The target is a death-on-curing family toxin from a Staphylococcus type II toxin-antitoxin system.

Target sequence: MTEYLNYDDIVDINSWIIDIYSPNEPKIVISYEALDMAVQSPQQEVFGKVLYPTIEEKGANLYMNLATRHPFGNANKRTAFMSLDVFLQKNGKYIDVDTDEATLFTMRVVNENLDQATIVRWIKRYIKDI

Starting binder sequence: DEELEKFLRKFGLFADFLFFASSRKYRNFDDDFDDDDPFSSSSGSSPEDFKKRLEKIIESFYKFFKDSPPFSPEEVEKYFEMMKKYLGLD

The two are predicted to dock like this:
């Protein structure tokens, strides 16, 4: 059974990310709708079929939505990547990637509007079993 | 009980955060260019400043939970000392 993050989890992640990386930035949720959608989308079914059947696809979807839909006033990219990492860990995986590569790829996700399949391929390259 | 489950979830999530933050490969993930974010500004990040902020976050989390009803102060302190030891922060 897949373990999902709820929106309180992601709010906590954003708060701690701000505290450690940009402590002078305000902790603000600017769109509850975007945050709720990011939380619910990995679990979505269409016509009774799971839209994102694998852990990698679910993680990619969560990560993409947090990075691109700006639910927070600050640290959306870093929150997106940590949320991906935590999601994978809760499901017996982790992403073994250099900080520089994670930073650059996360910027590409937003700036190049990368699609789901590209993000999934990137995750699969670095994912490991715990 | 529902409140116990919420506490355990938050404690587990914080442990995941500490693992993320203490990993050397994630420590320099500090470039925040959310260009459309009016509240965004980068702050300096040295290894000493990062470690101090991480210790402060751990202390704040400990204070939040040390008197929590589902846990004794001794249990909370024991788990936090183990966590800090594993992460090389003591």
């Amino acid at each position: 059974m897949t373990e999902y993050l709820n929106y309180d989890d992601i709010v906590d992640i954003n708060s701690w990310i701000i505290d450690i990386y940009s402590p002078n930035e305000p902790k603000i949720v600017i769109s509850y709708e975007a945050l709720d959608m990011a939380v619910q989308s990995p679990q979505q079914e269409v016509f009774g079929k799971v839209l994102y059947p694998t852990i990698e696809e679910k993680g990619a979807n969560l990560y993409m939505n947090l990075a691109t839909r700006h639910p927070f006033g600050n640290a959306n990219k870093r929150t997106a990547f940590m949320s991906l990492d935590v999601f994978l860990q809760k499901n017996g995986k982790y992403i073994d990637v250099d900080t520089d590569e994670a930073t650059l790829f996360t910027m590409r996700v937003v700036n190049e509007n990368l699609d789901q399949a590209t993000i999934v391929r990137w995750i699969k390259r670095y994912i490991k079993d715990i | 009980d529902e409140e116990l489950e919420k506490f355990l979830r938050k404690f587990g999530l914080f442990a995941d955060f500490l693992f993320f933050a203490s990993s050397r490969k994630y420590r320099n993930f500090d470039d925040d260019f959310d260009d459309d974010d009016p509240f965004s500004s980068s702050s300096g990040s040295s290894p000493e400043d990062f470690k101090k902020r991480l210790e402060k976050i751990i202390e704040s989390f400990y204070k939040f939970f040390k008197d929590s009803p589902p846990f004794s102060p001794e249990e909370v302190e024991k788990y936090f000392e183990m966590m800090k030891k594993y992460l090389g922060l003591d």

All structures and binding outcomes here are computed, and none has been measured.

What does F14L/A21M, in the binder's first helix, do to the starting design?

Result: Predicted binding is reduced, and the starting design remains the incumbent, the best so far. Binder F14 rests against target W16, while A21 only grazes target Y21. Leucine gives up an aromatic ring and methionine adds bulk, but the mutant has no reliable placement to show which matters.

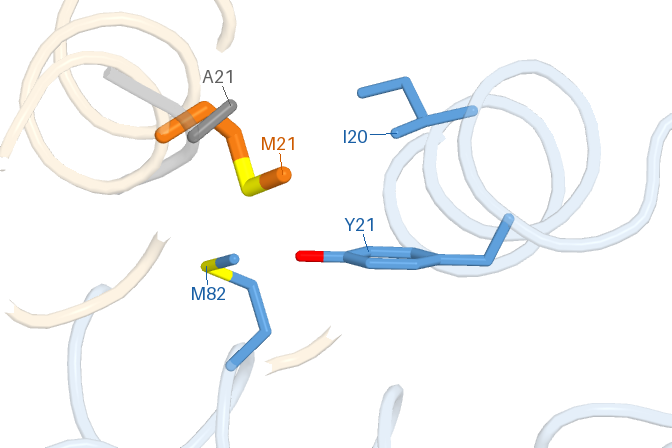
A21M near target I20, Y21 and M82, with the old side chain gray, the new one orange and target residues blue. These views use one predicted model apiece and draw its polar contacts as dashes; the text follows the consensus of the predictions, so the two can differ.

How does the binder respond to K25G/Y26N, in the loop after that helix?

Result: It comes out far behind in the prediction, with no dependable pose. Binder K25 forms a salt bridge with target D96, and Y26 lies against target F81; both hydrogen-bond to target T99 through their backbones. The substitutions remove a charge and a ring together, so neither can be blamed alone.

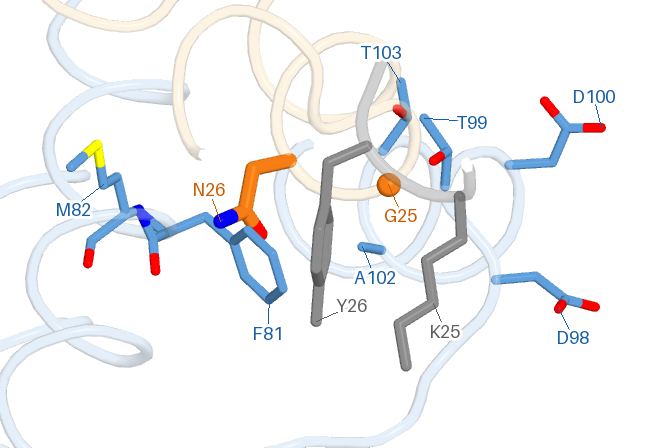
An overlay of K25G/Y26N near target F81, D98 and T99.

What follows from F33D, further along the binder's loop?

Result: Predicted binding is greatly reduced, and the mutant cannot be placed with confidence. Binder F33 only brushes target K77, so its contacts do not explain the loss. The ring may help shape an already acidic loop.

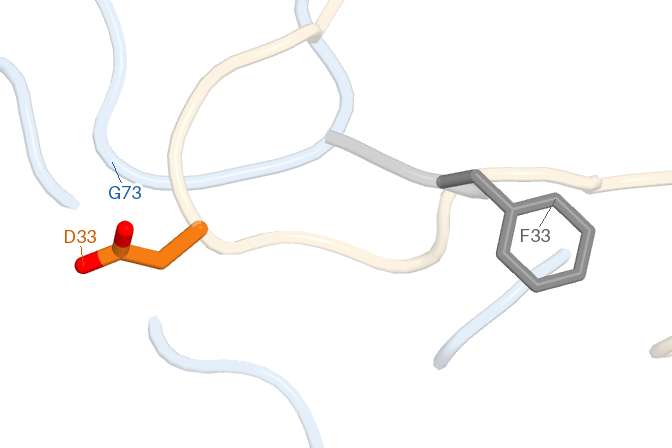
An overlay of F33D near target G73.

How does R9W/F29P fare, changing the binder's first helix and loop together?

Result: The mutant falls far behind in the prediction and finds no clear pose. Binder R9 pairs with target D9 and hydrogen-bonds to the backbone of target Y4, while F29 sits against target R78, F81 and T99. Tryptophan cannot form the salt bridge, and proline removes a ring and restricts the backbone. Either could be costly.

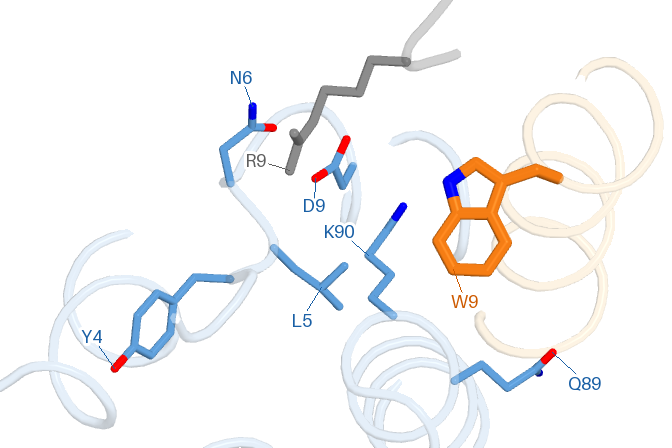
An overlay of R9W near target Y4, D9 and K90.

What happens with K25G/D32F, both in the binder's loop?

Result: Predicted binding is improved, and this mutant becomes the incumbent. Position 25 loses its salt bridge with target D96 and its bonds to target T99, and the glycine backbone bonds to target Y21 instead. Binder Y26 lets go of target Y21, F81 and T99, while binder R24 gains contact with target F81 and the V97 backbone. Position 32 trades a faint contact with target R78 for one with M107.

The gain may come from this rearrangement, though neither substitution is isolated. Evidently K25 is dispensable here, which casts suspicion on Y26N in the earlier pair.

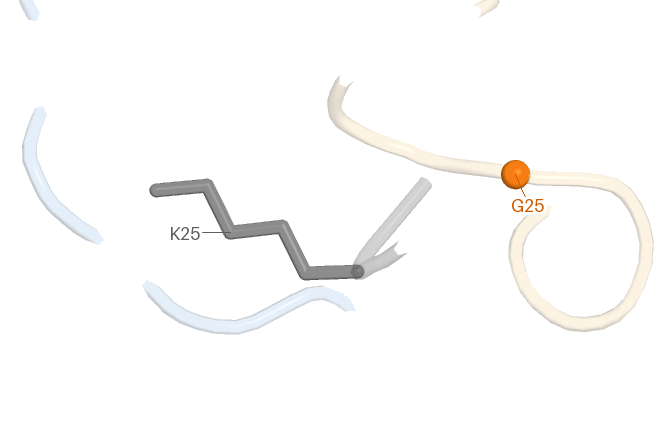
An overlay of K25G, with no target residue close enough to be drawn.

What is the effect of F20M/N28H, in the binder's first helix and loop?

Result: Predicted binding is reduced. Binder M20 keeps target M82 and D85 and reaches Q89, but loses the phenylalanine's contact with target F81. Binder H28 adds F81 to its existing contact with target T99, and binder R24 gains a salt bridge with target D85. These additions do not rescue the mutant, perhaps because a flat ring fits position 20 better than a flexible chain.

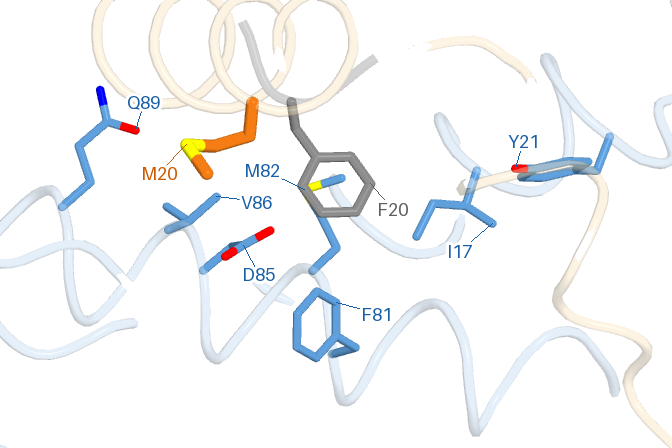
F20M among target F81, M82, D85 and Q89.

What does R24F do at the end of the binder's first helix?

Result: It comes out far behind in the prediction, without a settled pose. Binder R24 lies against target F81 and hydrogen-bonds to the backbone of target V97. Phenylalanine could supply nonpolar contact but cannot donate that bond, suggesting that arginine's polar tip matters.

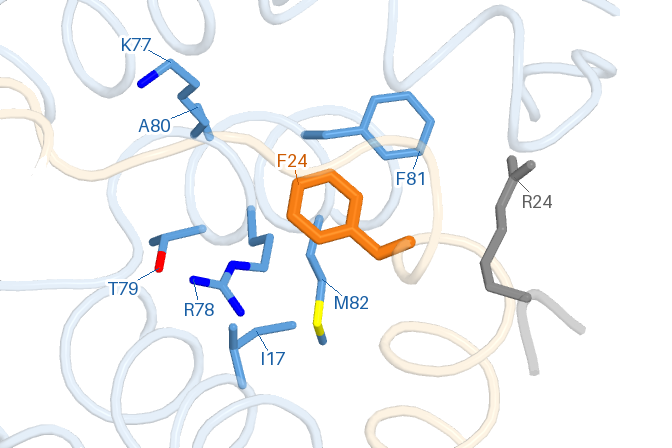
An overlay of R24F near target R78, F81 and M82.

How does R9K/F32L compare, in the binder's first helix and loop?

Result: Predicted binding is sharply reduced, and no trustworthy pose emerges. Lysine keeps the charge but lacks the branched tip of binder R9, which engages both target D9 and the Y4 backbone. Binder F32 only skims target M107. The contacts make R9K the likelier cause, without ruling out F32L.

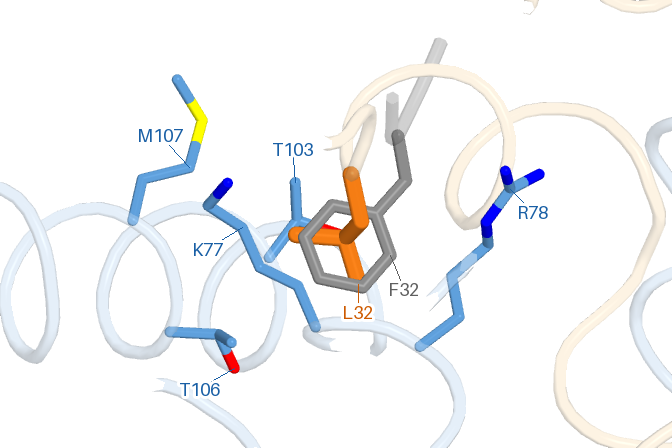
F32L near target R78, T103 and M107.

What comes of F50D, in the binder's second helix?

Result: The prediction puts this mutant far behind and leaves its position uncertain. Binder F50 covers target I20 and Y21. Aspartate is short, charged and costly to bury, so it is probably a poor partner for this hydrophobic patch.

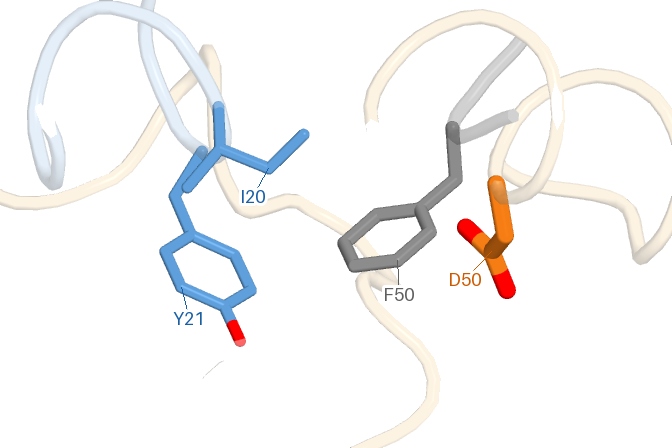
An overlay of F50D near target I20 and Y21.

How does the binder's first helix respond to R9K/F17L?

Result: Predicted binding is greatly reduced, with no reliable pose. Binder F17 spans target W16, I20 and M82, a surface that the smaller leucine may cover poorly. R9K may again disturb the bonds to target Y4 and D9, so the share of each substitution is unknown.

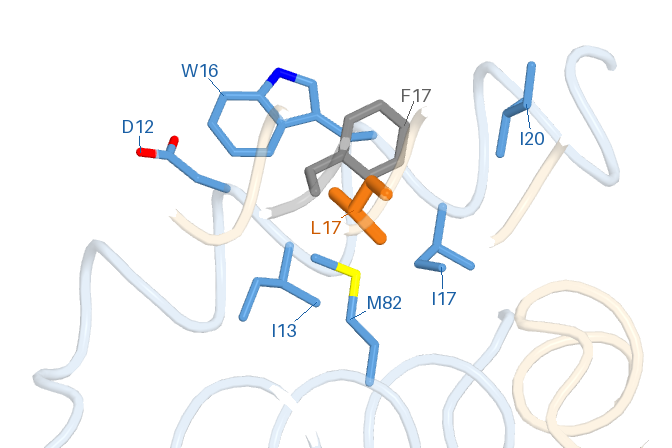
An overlay of F17L near target W16, I20 and M82.

What happens with R27M, in the binder's loop?

Result: The mutant comes out ahead in the prediction and becomes the incumbent. Binder R27 has no lasting target contact, whereas M27 nestles against target F81, A102 and T103, and its backbone hydrogen-bonds to target Y21 and R78. An uncharged, flexible side chain plausibly settles onto this largely nonpolar patch and draws the loop in. Elsewhere, binder K10, F17 and F29 gain contacts with target W16, I17 and K77, respectively.

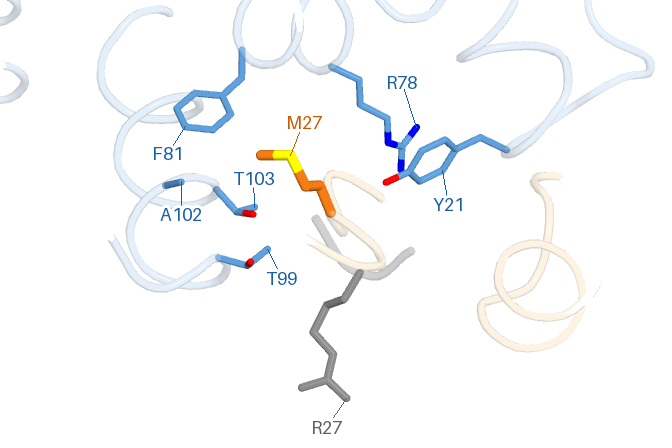
An overlay of R27M among target Y21, R78, F81, A102 and T103.

What does F14L do alone in the binder's first helix?

Result: Predicted binding is much reduced. Binder L14 still meets target W16, but the pose shifts: binder K10, L13 and G25 lose contacts with target W16, I13 and Y21, respectively. New loop contacts, including a hydrogen bond from binder D36 to target H70, do not compensate. The ring may hold the helix in register, and its loss could also account for the F14L/A21M outcome.

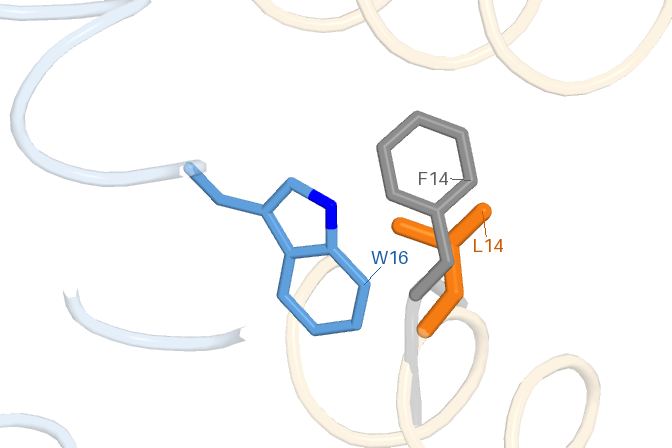
F14L beside target W16.

How does D16L/F29K fare, in the binder's first helix and loop?

Result: It lands far behind in the prediction and lacks a convincing pose. Binder D16 touches target V86 and hydrogen-bonds to target Q89, a bond that leucine's side chain cannot make. Binder F29 now lies against target K77, R78, T103, T106 and M107. Lysine would remove that ring and put positive charge beside two basic residues, though its effect is not isolated.

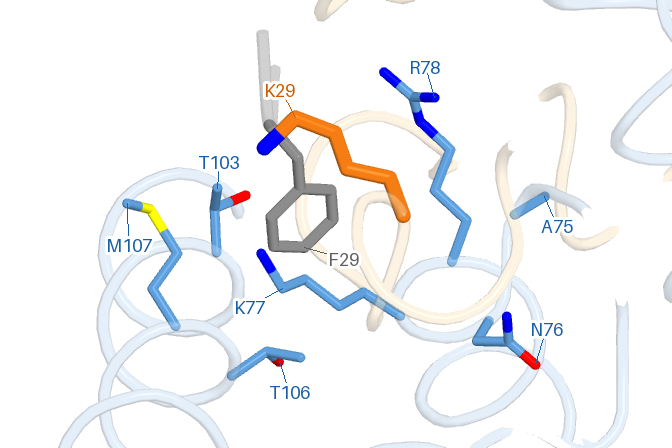
An overlay of F29K near target K77, R78 and M107.

What does R24F do in the first helix now that the binder carries M27?

Result: Predicted binding is again greatly reduced, and the pose is unresolved. Besides touching target F81, binder R24 here forms a salt bridge with target D85 and hydrogen-bonds to the backbones of target I95 and V97. Phenylalanine offers none of this polar chemistry, which fits its outcome in both settings.

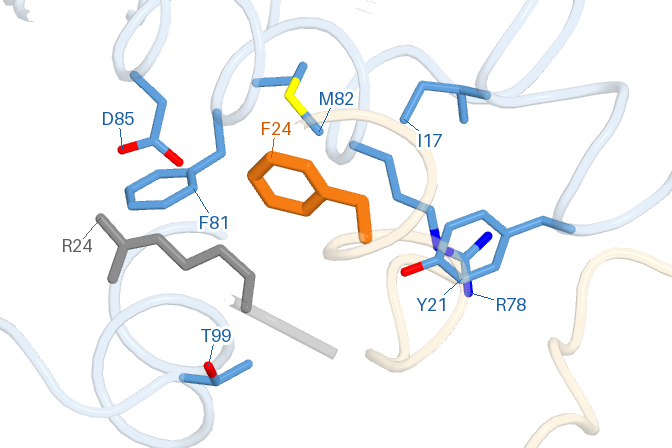
An overlay of R24F near target F81, D85 and T99.

What is the effect of D30K/P38S, both in the binder's loop?

Result: The mutant trails far behind in the prediction. Position 30 has no persistent target contact before or after, and position 38 loses only a light touch on target H70 and G73. However, binder F29 loses target K77 and T106, and binder K10 loses target W16. Reversing a charge or removing proline's rigidity may act indirectly, through the loop's shape.

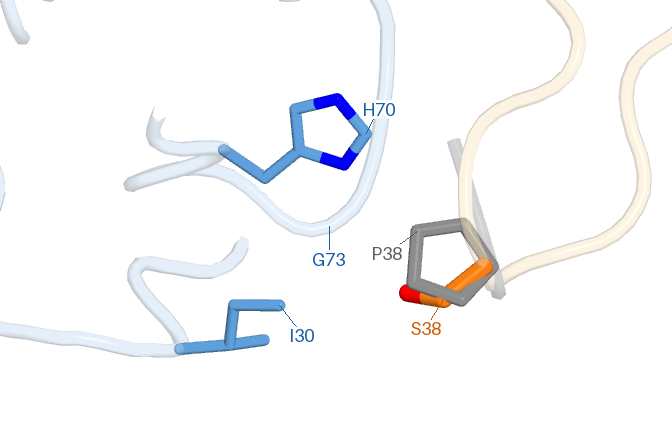
P38S near target I30, H70 and G73.

How does R53K compare, in the binder's second helix?

Result: Predicted binding is sharply reduced, with no secure placement. Binder R53 lies along target I20 and P23 and hydrogen-bonds to the I20 backbone. Since lysine preserves the charge, arginine's reach and flat, hydrogen-bonding tip are probably what count.

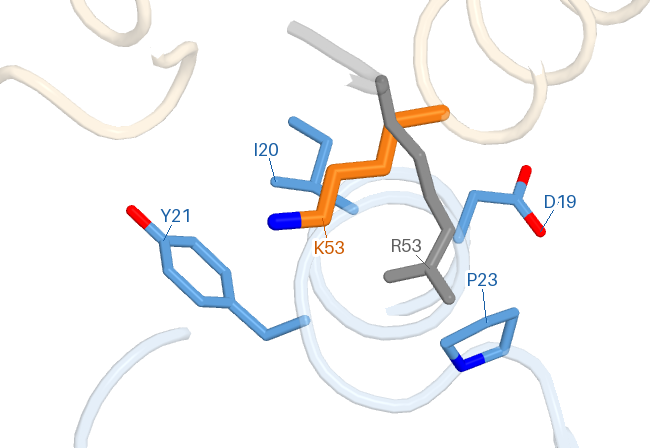
R53K near target D19, I20, Y21 and P23.

What follows from F14L/F29K, in the binder's first helix and loop?

Result: It comes out far behind in the prediction, and no firm pose is found. The binder gives up its ring against target W16 and its ring beside target K77 and R78. F14L alone already causes a large predicted loss, so this says little about F29K.

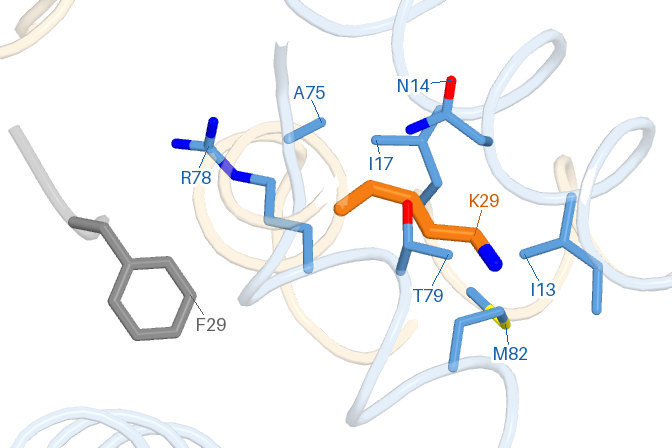
An overlay of F29K near target A75, R78 and M82.

What happens with D37S/F61Q, in the binder's loop and second helix?

Result: Predicted binding is improved, making this mutant the incumbent. Binder D37 touches target N74 and hydrogen-bonds to target A75 and N76, whereas S37 only grazes target E25. Binder F61 has no consistent target contact in the previous incumbent, but Q61 rests against target W16. The pose shifts, and binder F17 loses target I17. The contacts do not clearly explain the gain, and neither substitution can take sole credit.

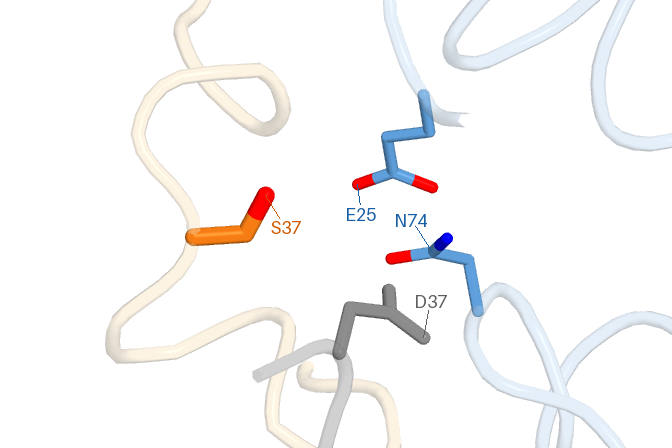
An overlay of D37S near target E25 and N74.

The best design overall carries K25G/R27M/D32F/D37S/F61Q. It comes out far ahead of the start in the prediction, with a confidently modelled interface.

Final binder sequence: DEELEKFLRKFGLFADFLFFASSRGYMNFDDFFDDDSPFSSSSGSSPEDFKKRLEKIIESQYKFFKDSPPFSPEEVEKYFEMMKKYLGLD

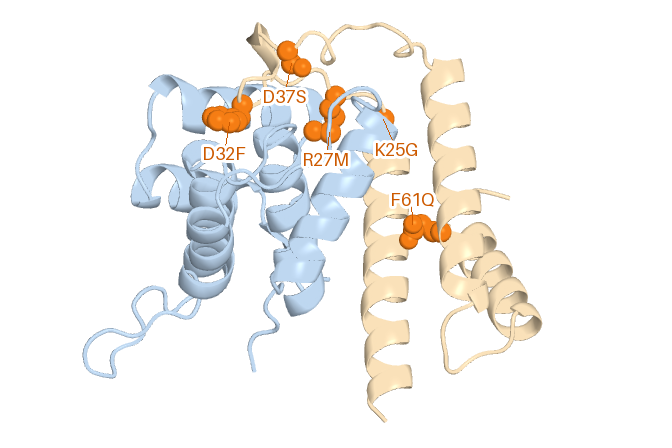
The whole final complex, with the target pale blue, the binder pale orange and side chains that differ from the start as orange spheres.

For this target, the predictions favor hydrophobic cover over its W16, I20, Y21, F81 and M82. Binder F14 and F50 have direct support from single substitutions, while the case for rings at binder 17, 20 and 29 rests on contacts and paired changes. In the loop, methionine is favored over arginine at binder 27, where it finally lies against target Y21, F81 and T99. Binder G25, F32, S37 and Q61 are supported only in their pairs.

The predictions also favor arginines that can reach the target's backbone: binder R24 at V97, R53 at I20 and, less certainly, R9 at Y4 beside the D9 salt bridge. They argue against leucine at binder 14, phenylalanine at 24, aspartate at 33 or 50, and lysine at 53. Neither a similar side chain nor a scarcity of contacts makes a substitution safe in these models.